# Shaping a minibinder against ribosome-binding factor A

Ribosome-binding factor A is a bacterial protein that helps the small ribosomal subunit mature, and our target comes from the Parcubacteria group. The site spans a set of strands, their adjoining loops and nearby helices. All structures and outcomes here are computed, so experiments might tell a different story.

The target sequence: MKHRAEKLSSLIREEAALFLEMHADIPPGVLCTVTQVALSADGRYADVFISIFPTTRVGVFLNKFKTWQHEFNVYAKEALRLKHIPAVRFKLDDALLKQERIEKLLEGGGK

The starting minibinder, of 80 residues: QPLVLPHAKNAEQAQEQLEIFARQFRRHIARARRNPGEVSEETLREAEEILERLERQLEAYRADPEGREETFRAWQRAAQ

In silico complex, binder last:
Amino acid sequence: MKHRAEKLSSLIREEAALFLEMHADIPPGVLCTVTQVALSADGRYADVFISIFPTTRVGVFLNKFKTWQHEFNVYAKEALRLKHIPAVRFKLDDALLKQERIEKLLEGGGK
Amino acid sequence: QPLVLPHAKNAEQAQEQLEIFARQFRRHIARARRNPGEVSEETLREAEEILERLERQLEAYRADPEGREETFRAWQRAAQ
């Protein structure tokens, strides 16, 4: 129930972070962090959220997510050796972008 | 301005996810500091400012556990 889903999410998060550090072609000068894994209600998908800093580099990564997603799904099948591994989808964690946007609006108003 | 991670359903989950993010972000900054040239000094200083804000948010959750759900919802609205 809760424990199995939490264990699977934690395992996918750890493996995705390792994959990005060891196997993905990450451009230099960027901090790339896996922040959350969310399993779909039916268990068929796992959304892996990735934060990119500096946020000005986000556009470079959006095209790479599709390639990395495919490569990670191949990698995870071997690494996890689970019968029913969810299909992983890489998604942007946009929390830093939203925070910067709001701060910019407040800063402009406060000047 | 608070950082709100997507898809947290409640304050407990939001705090846990923020703790994980802060821990990993701190580790990445520390690694970059030990390897000069991998990430610019300007980027590292900006990353450290973000980490400091994350740590203040975590302190707010820890300081008022009974009020954290109200805090979470207020921060969620502010981030829209």

The binder meets the site mainly through an N-terminal loop and two helices. Target residues are always marked as such, and all others are the binder's. Each mutant is made from, and compared with, the best design so far, which we call the incumbent.

## The N-terminal loop

What happens when two loop prolines are replaced together, in P2R+P6F? The mutant is predicted to bind worse. P2 only grazes target Q99, while P6 rests against target F49 and D93, and without them the binder cannot be placed reliably. Proline restricts the backbone, so the loop may have loosened, but we cannot assign the loss to either replacement.

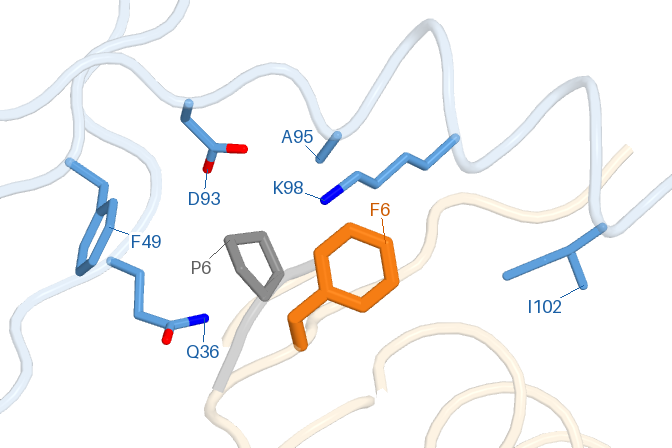
P6F near target F49, D93 and A95, with the old side chain in gray, the new one in orange and target residues in blue. Each close-up shows one of several predicted models, with close polar atoms joined by dashes; the description keeps to bonds found in a majority of the models.

What about P2A alone? Predicted affinity falls, and the binding pose is again uncertain. Since P2 has so little contact with target Q99, its value probably lies in shaping the loop.

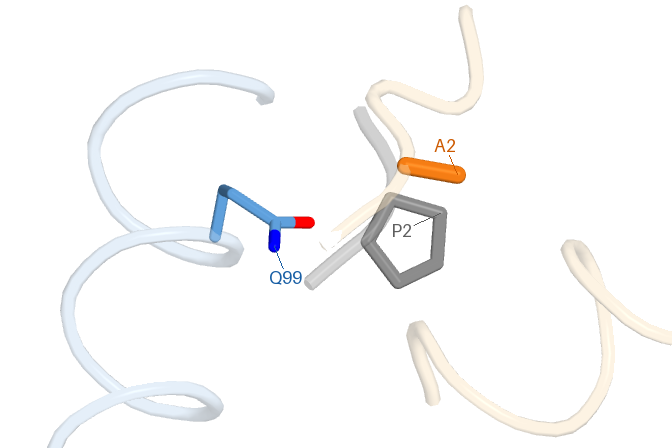
P2A beside target Q99.

How does H7V fare, further along the loop? It is predicted to weaken binding, so the starting design stays. H7 lies against target F49, whereas the valine mutant has no dependable pose. A short, branched side chain may be a poor substitute for a flat ring beside an aromatic partner.

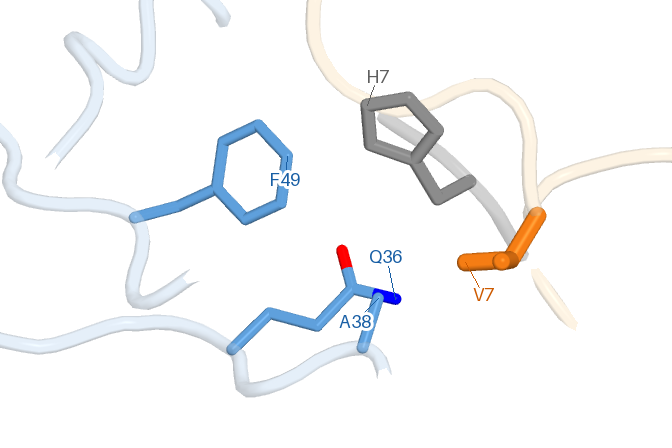
H7V with target Q36, A38 and F49.

## Helix 1 and the loop along the target's strands

Does moving a side-chain branch matter, as I20L does in helix 1? Predicted affinity is about the same, and I20 stays. Both isomers touch target R13, and leucine also reaches target V34. Gains elsewhere, including a salt bridge from E16 to target R13, may be offset by losses such as the hydrogen bond from H28 to target T33.

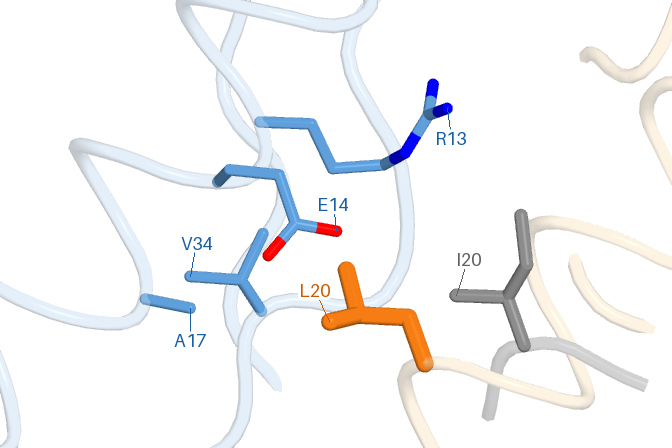
I20L among target R13, E14, A17 and V34.

What does a ring do in the loop, with L5F? Predicted binding hardly changes, and the replacement is not kept. L5 skims target D93 and A95, while phenylalanine settles against target T35. Meanwhile F21 gains target L96 and P6 loses target D93, which looks like an even trade.

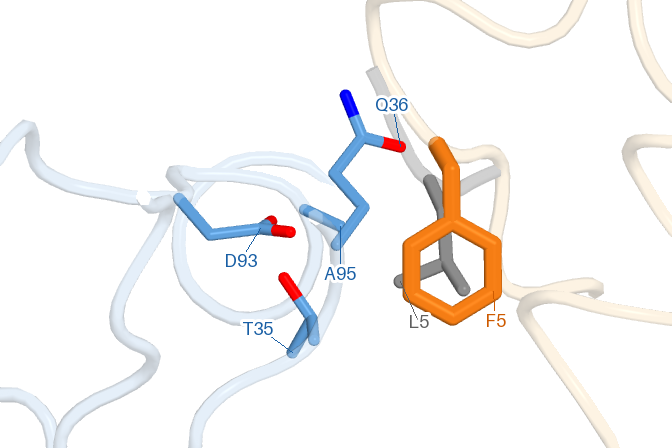
L5F with target T35, Q36, D93 and A95.

Suppose we shorten an amide in helix 1 with Q24N: what follows? The mutant is predicted to bind about as well as the incumbent, which stays. Glutamine leans on target T33, whereas asparagine forms a hydrogen bond to the backbone of target V34. Such a bond replaces bonds to water, so it need not bring a net gain.

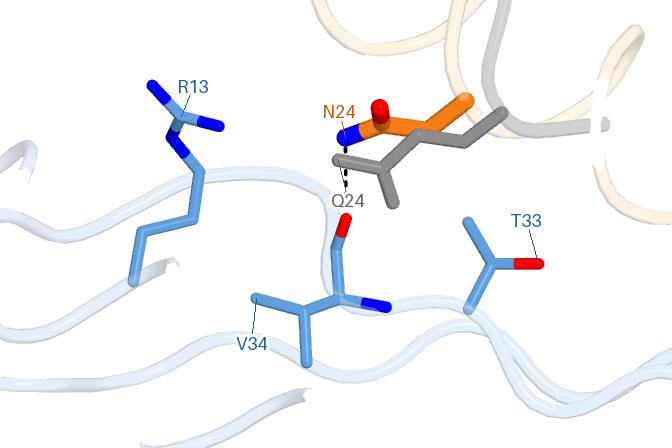
Q24N near target R13, T33 and V34.

And what of Q24D, at the same position? Predicted affinity rises sharply, and this mutant becomes the incumbent. Yet aspartate only brushes target T33 and V34. Around it, H28 moves its hydrogen bond from target T33 to the backbone of target C32, L5 gains target T35, and F25 loses target F53.

These contacts do not readily explain so large a gain. Asparagine is nearly the same size and makes no difference, so the negative charge is the likelier cause, perhaps through attraction to target R13.

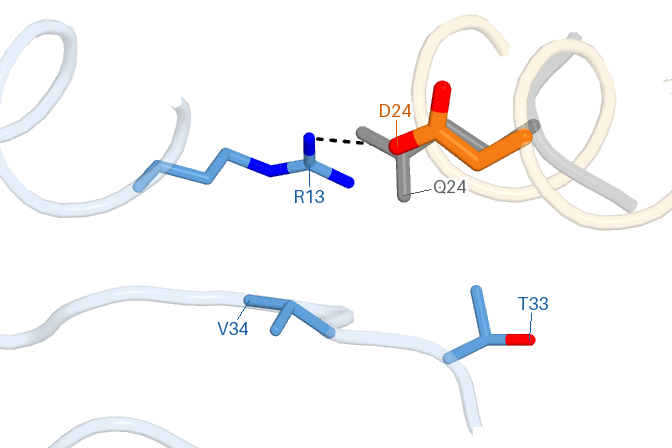
Q24D near target R13, T33 and V34.

With D24 in place, what does I29K do later in helix 1? It is predicted to strengthen binding and is carried forward. Isoleucine has only a glancing contact with target L31, and lysine finds no lasting partner. The pose shifts, bringing H7 to target D93, F21 to target L96 and D24 to target L31, while Q1 and L5 give up contacts. The benefit seems indirect, and lysine may simply suit a position facing water.

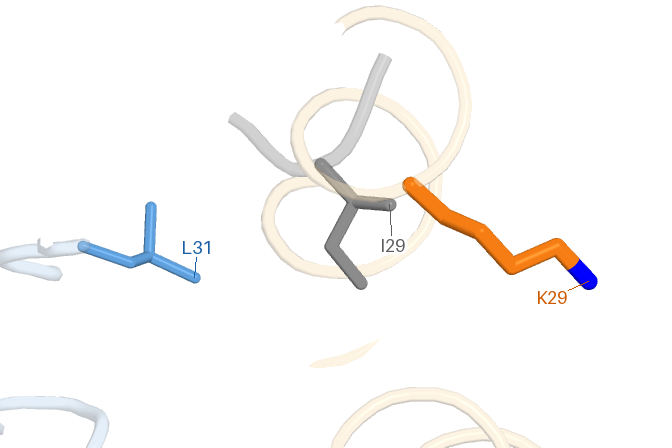
I29K beside target L31.

## The two helices, from target L31 to target E103

How does R53Y fare in helix 2? The mutant is predicted to bind far worse. R53 lies along target Q99 and forms a salt bridge with target E103, and with tyrosine no trustworthy pose emerges. A rigid, neutral ring presumably cannot replace a flexible chain with a positive tip.

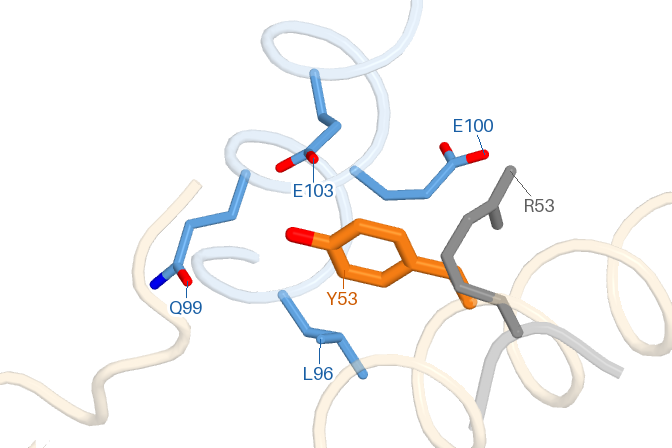
R53Y with target L96, Q99, E100 and E103.

What if the replacement is R53H? Predicted affinity falls, though less steeply, and arginine stays. Histidine scarcely reaches target Q99 and E103, and the salt bridge is gone. It is shorter than arginine and mostly uncharged at neutral pH, so both mutants suggest that this position needs reach and positive charge.

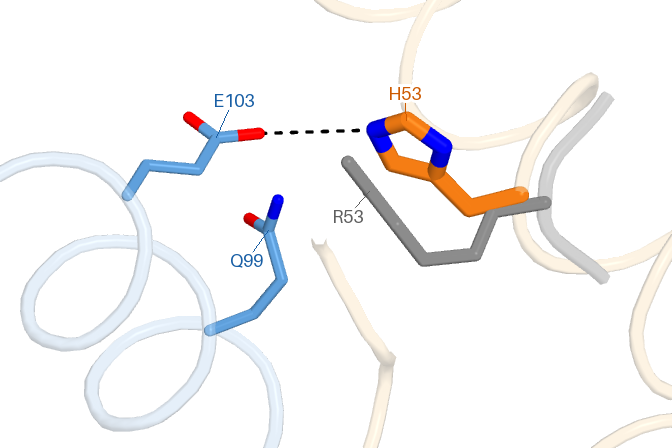
R53H with target Q99 and E103.

Back in helix 1, what comes of H28Q? It is predicted to weaken binding greatly. In the incumbent, H28 nestles against target G29, L31 and F53. Glutamine keeps only target L31 of these and forms a hydrogen bond to target E21. The pose shifts, and D24 loses the hydrogen bond it now makes to target T33. The new polar contact appears to be poor compensation for a well-seated ring.

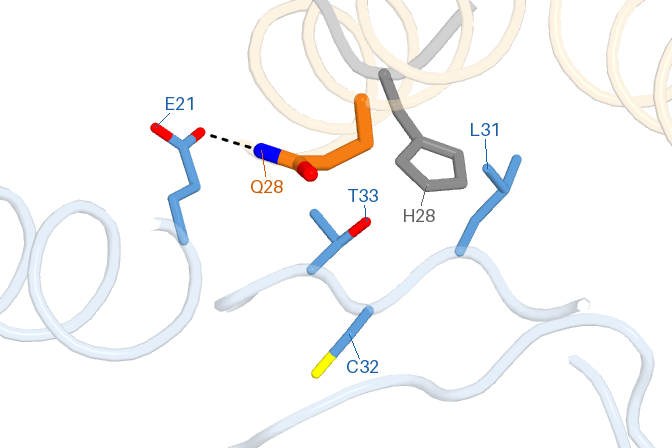
H28Q near target E21, L31, C32 and T33, with the old binder laid onto the new pose.

What does trimming a helix 2 side chain do, in I50A? The mutant is predicted to bind worse. Isoleucine spans target F53 and L96, while alanine holds neither, and F25 also loses target L96. A salt bridge appears between R27 and target E21, but it apparently cannot make up for the lost hydrophobic contact.

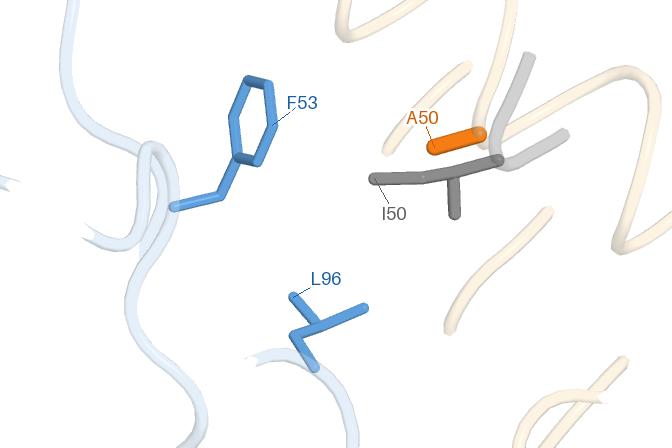
I50A with target F53 and L96.

How does helix 1 respond to F21L? Predicted affinity holds roughly level, so F21 remains. The ring contacts target T35, S51 and L96, whereas leucine contacts target T33 and T35. Another hydrophobic side chain seems adequate here, although gains elsewhere, including a salt bridge from E16 to target R13, may hide a cost.

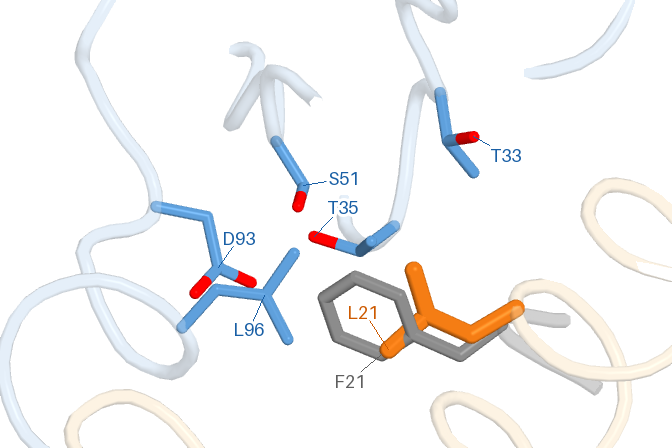
F21L among target T33, T35, S51 and L96.

What happens when E46I swaps a charge for a hydrophobic group in helix 2? Predicted affinity falls a long way. Both side chains lie against target F53, and the only contact lost is between H7 and target D93, so the contacts leave the size of the drop unexplained. Glutamate may help by favoring the helix or by keeping this edge of the interface solvated.

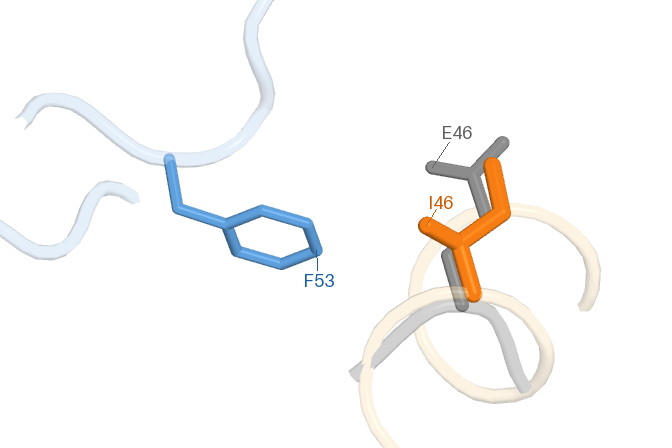
E46I beside target F53.

## The loop and helices around target F53 and L96

What do we expect from L3F+H7P in the N-terminal loop? The pair is predicted to bind far worse, with no reliable placement on the target. In the incumbent, L3 fits against target A95, L96 and Q99. H7 touches target F49 and D93, and its backbone forms a hydrogen bond with target Q36. Phenylalanine might crowd the target helix, and proline removes both the aromatic ring and the backbone NH, but their effects cannot be separated.

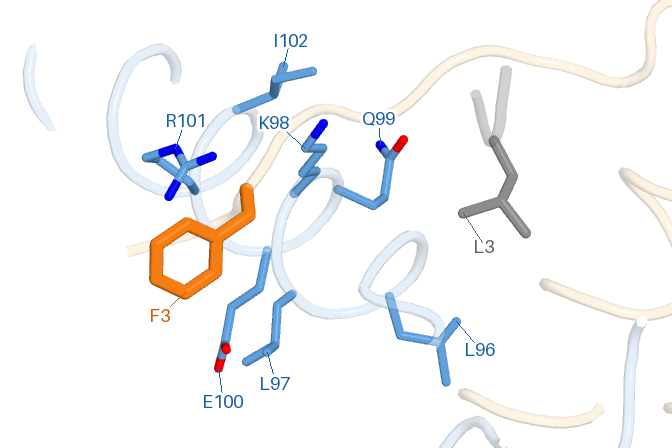
L3F near target L96, Q99 and I102, with the mutant laid onto the earlier design's pose.

How about one replacement in each helix, Q17N+E46F? Together they are predicted to weaken binding severely. Q17 normally meets target Q36 and E46 meets target F53, but the mutant's pose is too uncertain to read. The result agrees with E46I in suggesting that a hydrophobic residue does not suit position 46, although the shorter amide at 17 could also be responsible.

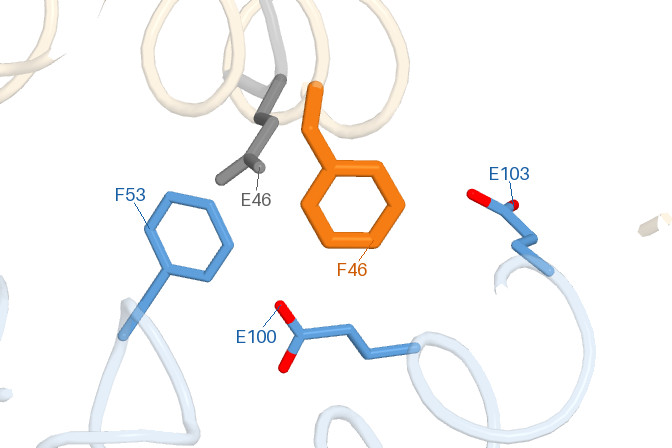
E46F with target F53, E100 and E103.

What follows from Q1N+H28F, at the chain's tip and in helix 1? The mutant is predicted to bind better, and both replacements pass into the incumbent. Q1 rests on target L106, while N1 makes only faint contact with target Q99 and L106. F28 keeps histidine's partners, target G29, L31 and F53. A more hydrophobic ring plausibly suits this nonpolar patch, which also fits the result for H28Q, but neither replacement is tested alone.

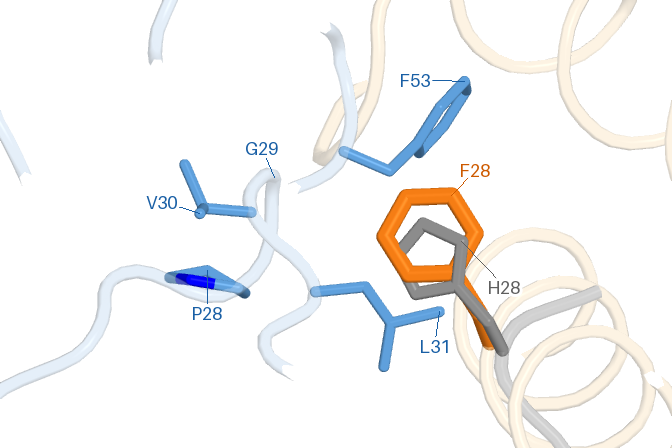
H28F among target P28, G29, V30, L31 and F53.

Does added bulk in helix 2, through A47I, change anything? Predicted binding is essentially unchanged, and alanine stays. Either residue touches target F53. With isoleucine, F28 gains target V30, but T43 loses target P54 and I50 loses target L96, so the extra volume seems merely to redistribute contact.

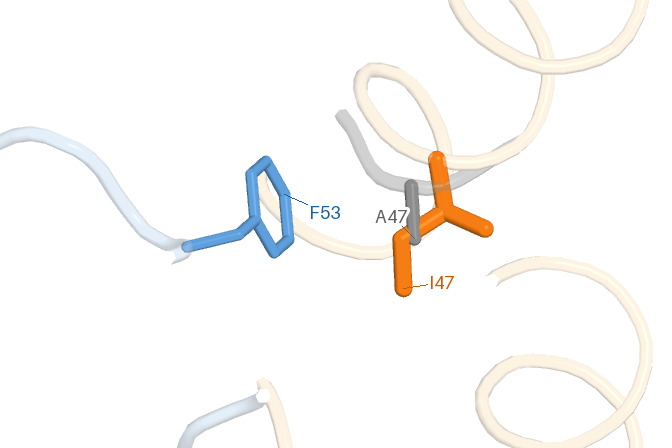
A47I beside target F53.

What does the more flexible side chain of L3M do in the loop? Predicted affinity stays about where it is, and L3 is retained. Leucine touches target A95, L96 and Q99, whereas methionine keeps only target L96. That hydrophobic contact may be the part that matters most.

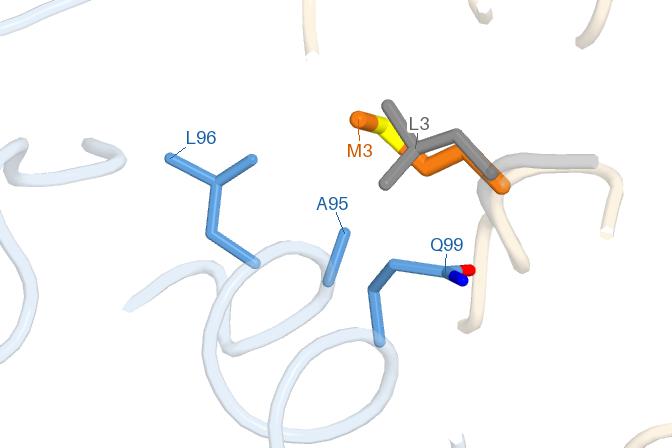
L3M with target A95, L96 and Q99.

## The interface as a whole

The best design of the series carries Q1N+Q24D+H28F+I29K. It has a confidently modelled interface and is predicted to bind far better than the starting design.

Its sequence: NPLVLPHAKNAEQAQEQLEIFARDFRRFKARARRNPGEVSEETLREAEEILERLERQLEAYRADPEGREETFRAWQRAAQ

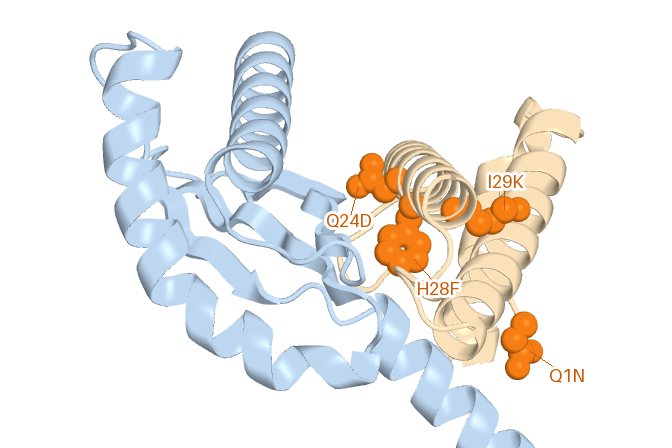
The final complex, with the target in pale blue, the binder in pale orange and the side chains of Q1N+Q24D+H28F+I29K as orange spheres.

So what does this target want from a binder? The predictions favor hydrophobic cover over target L31, F53 and L96, supplied by F21, F25, a ring at 28 and a substantial side chain such as isoleucine at 50. Leucine serves about equally at 21, and more bulk at 47 adds nothing evident.

Around that patch, they favor particular charged residues: aspartate at 24 beside target T33, lysine at 29 despite its lack of a steady partner, glutamate at 46, and arginine at 53 to pair with target E103. In the loop, they favor proline at 2, leucine or methionine at 3 against target L96, and histidine at 7 against target F49.

The changes to avoid, on these predictions, are tyrosine or histidine at 53, glutamine at 28, alanine at 50, a hydrophobic residue at 46, and stripping the loop of its prolines or its histidine.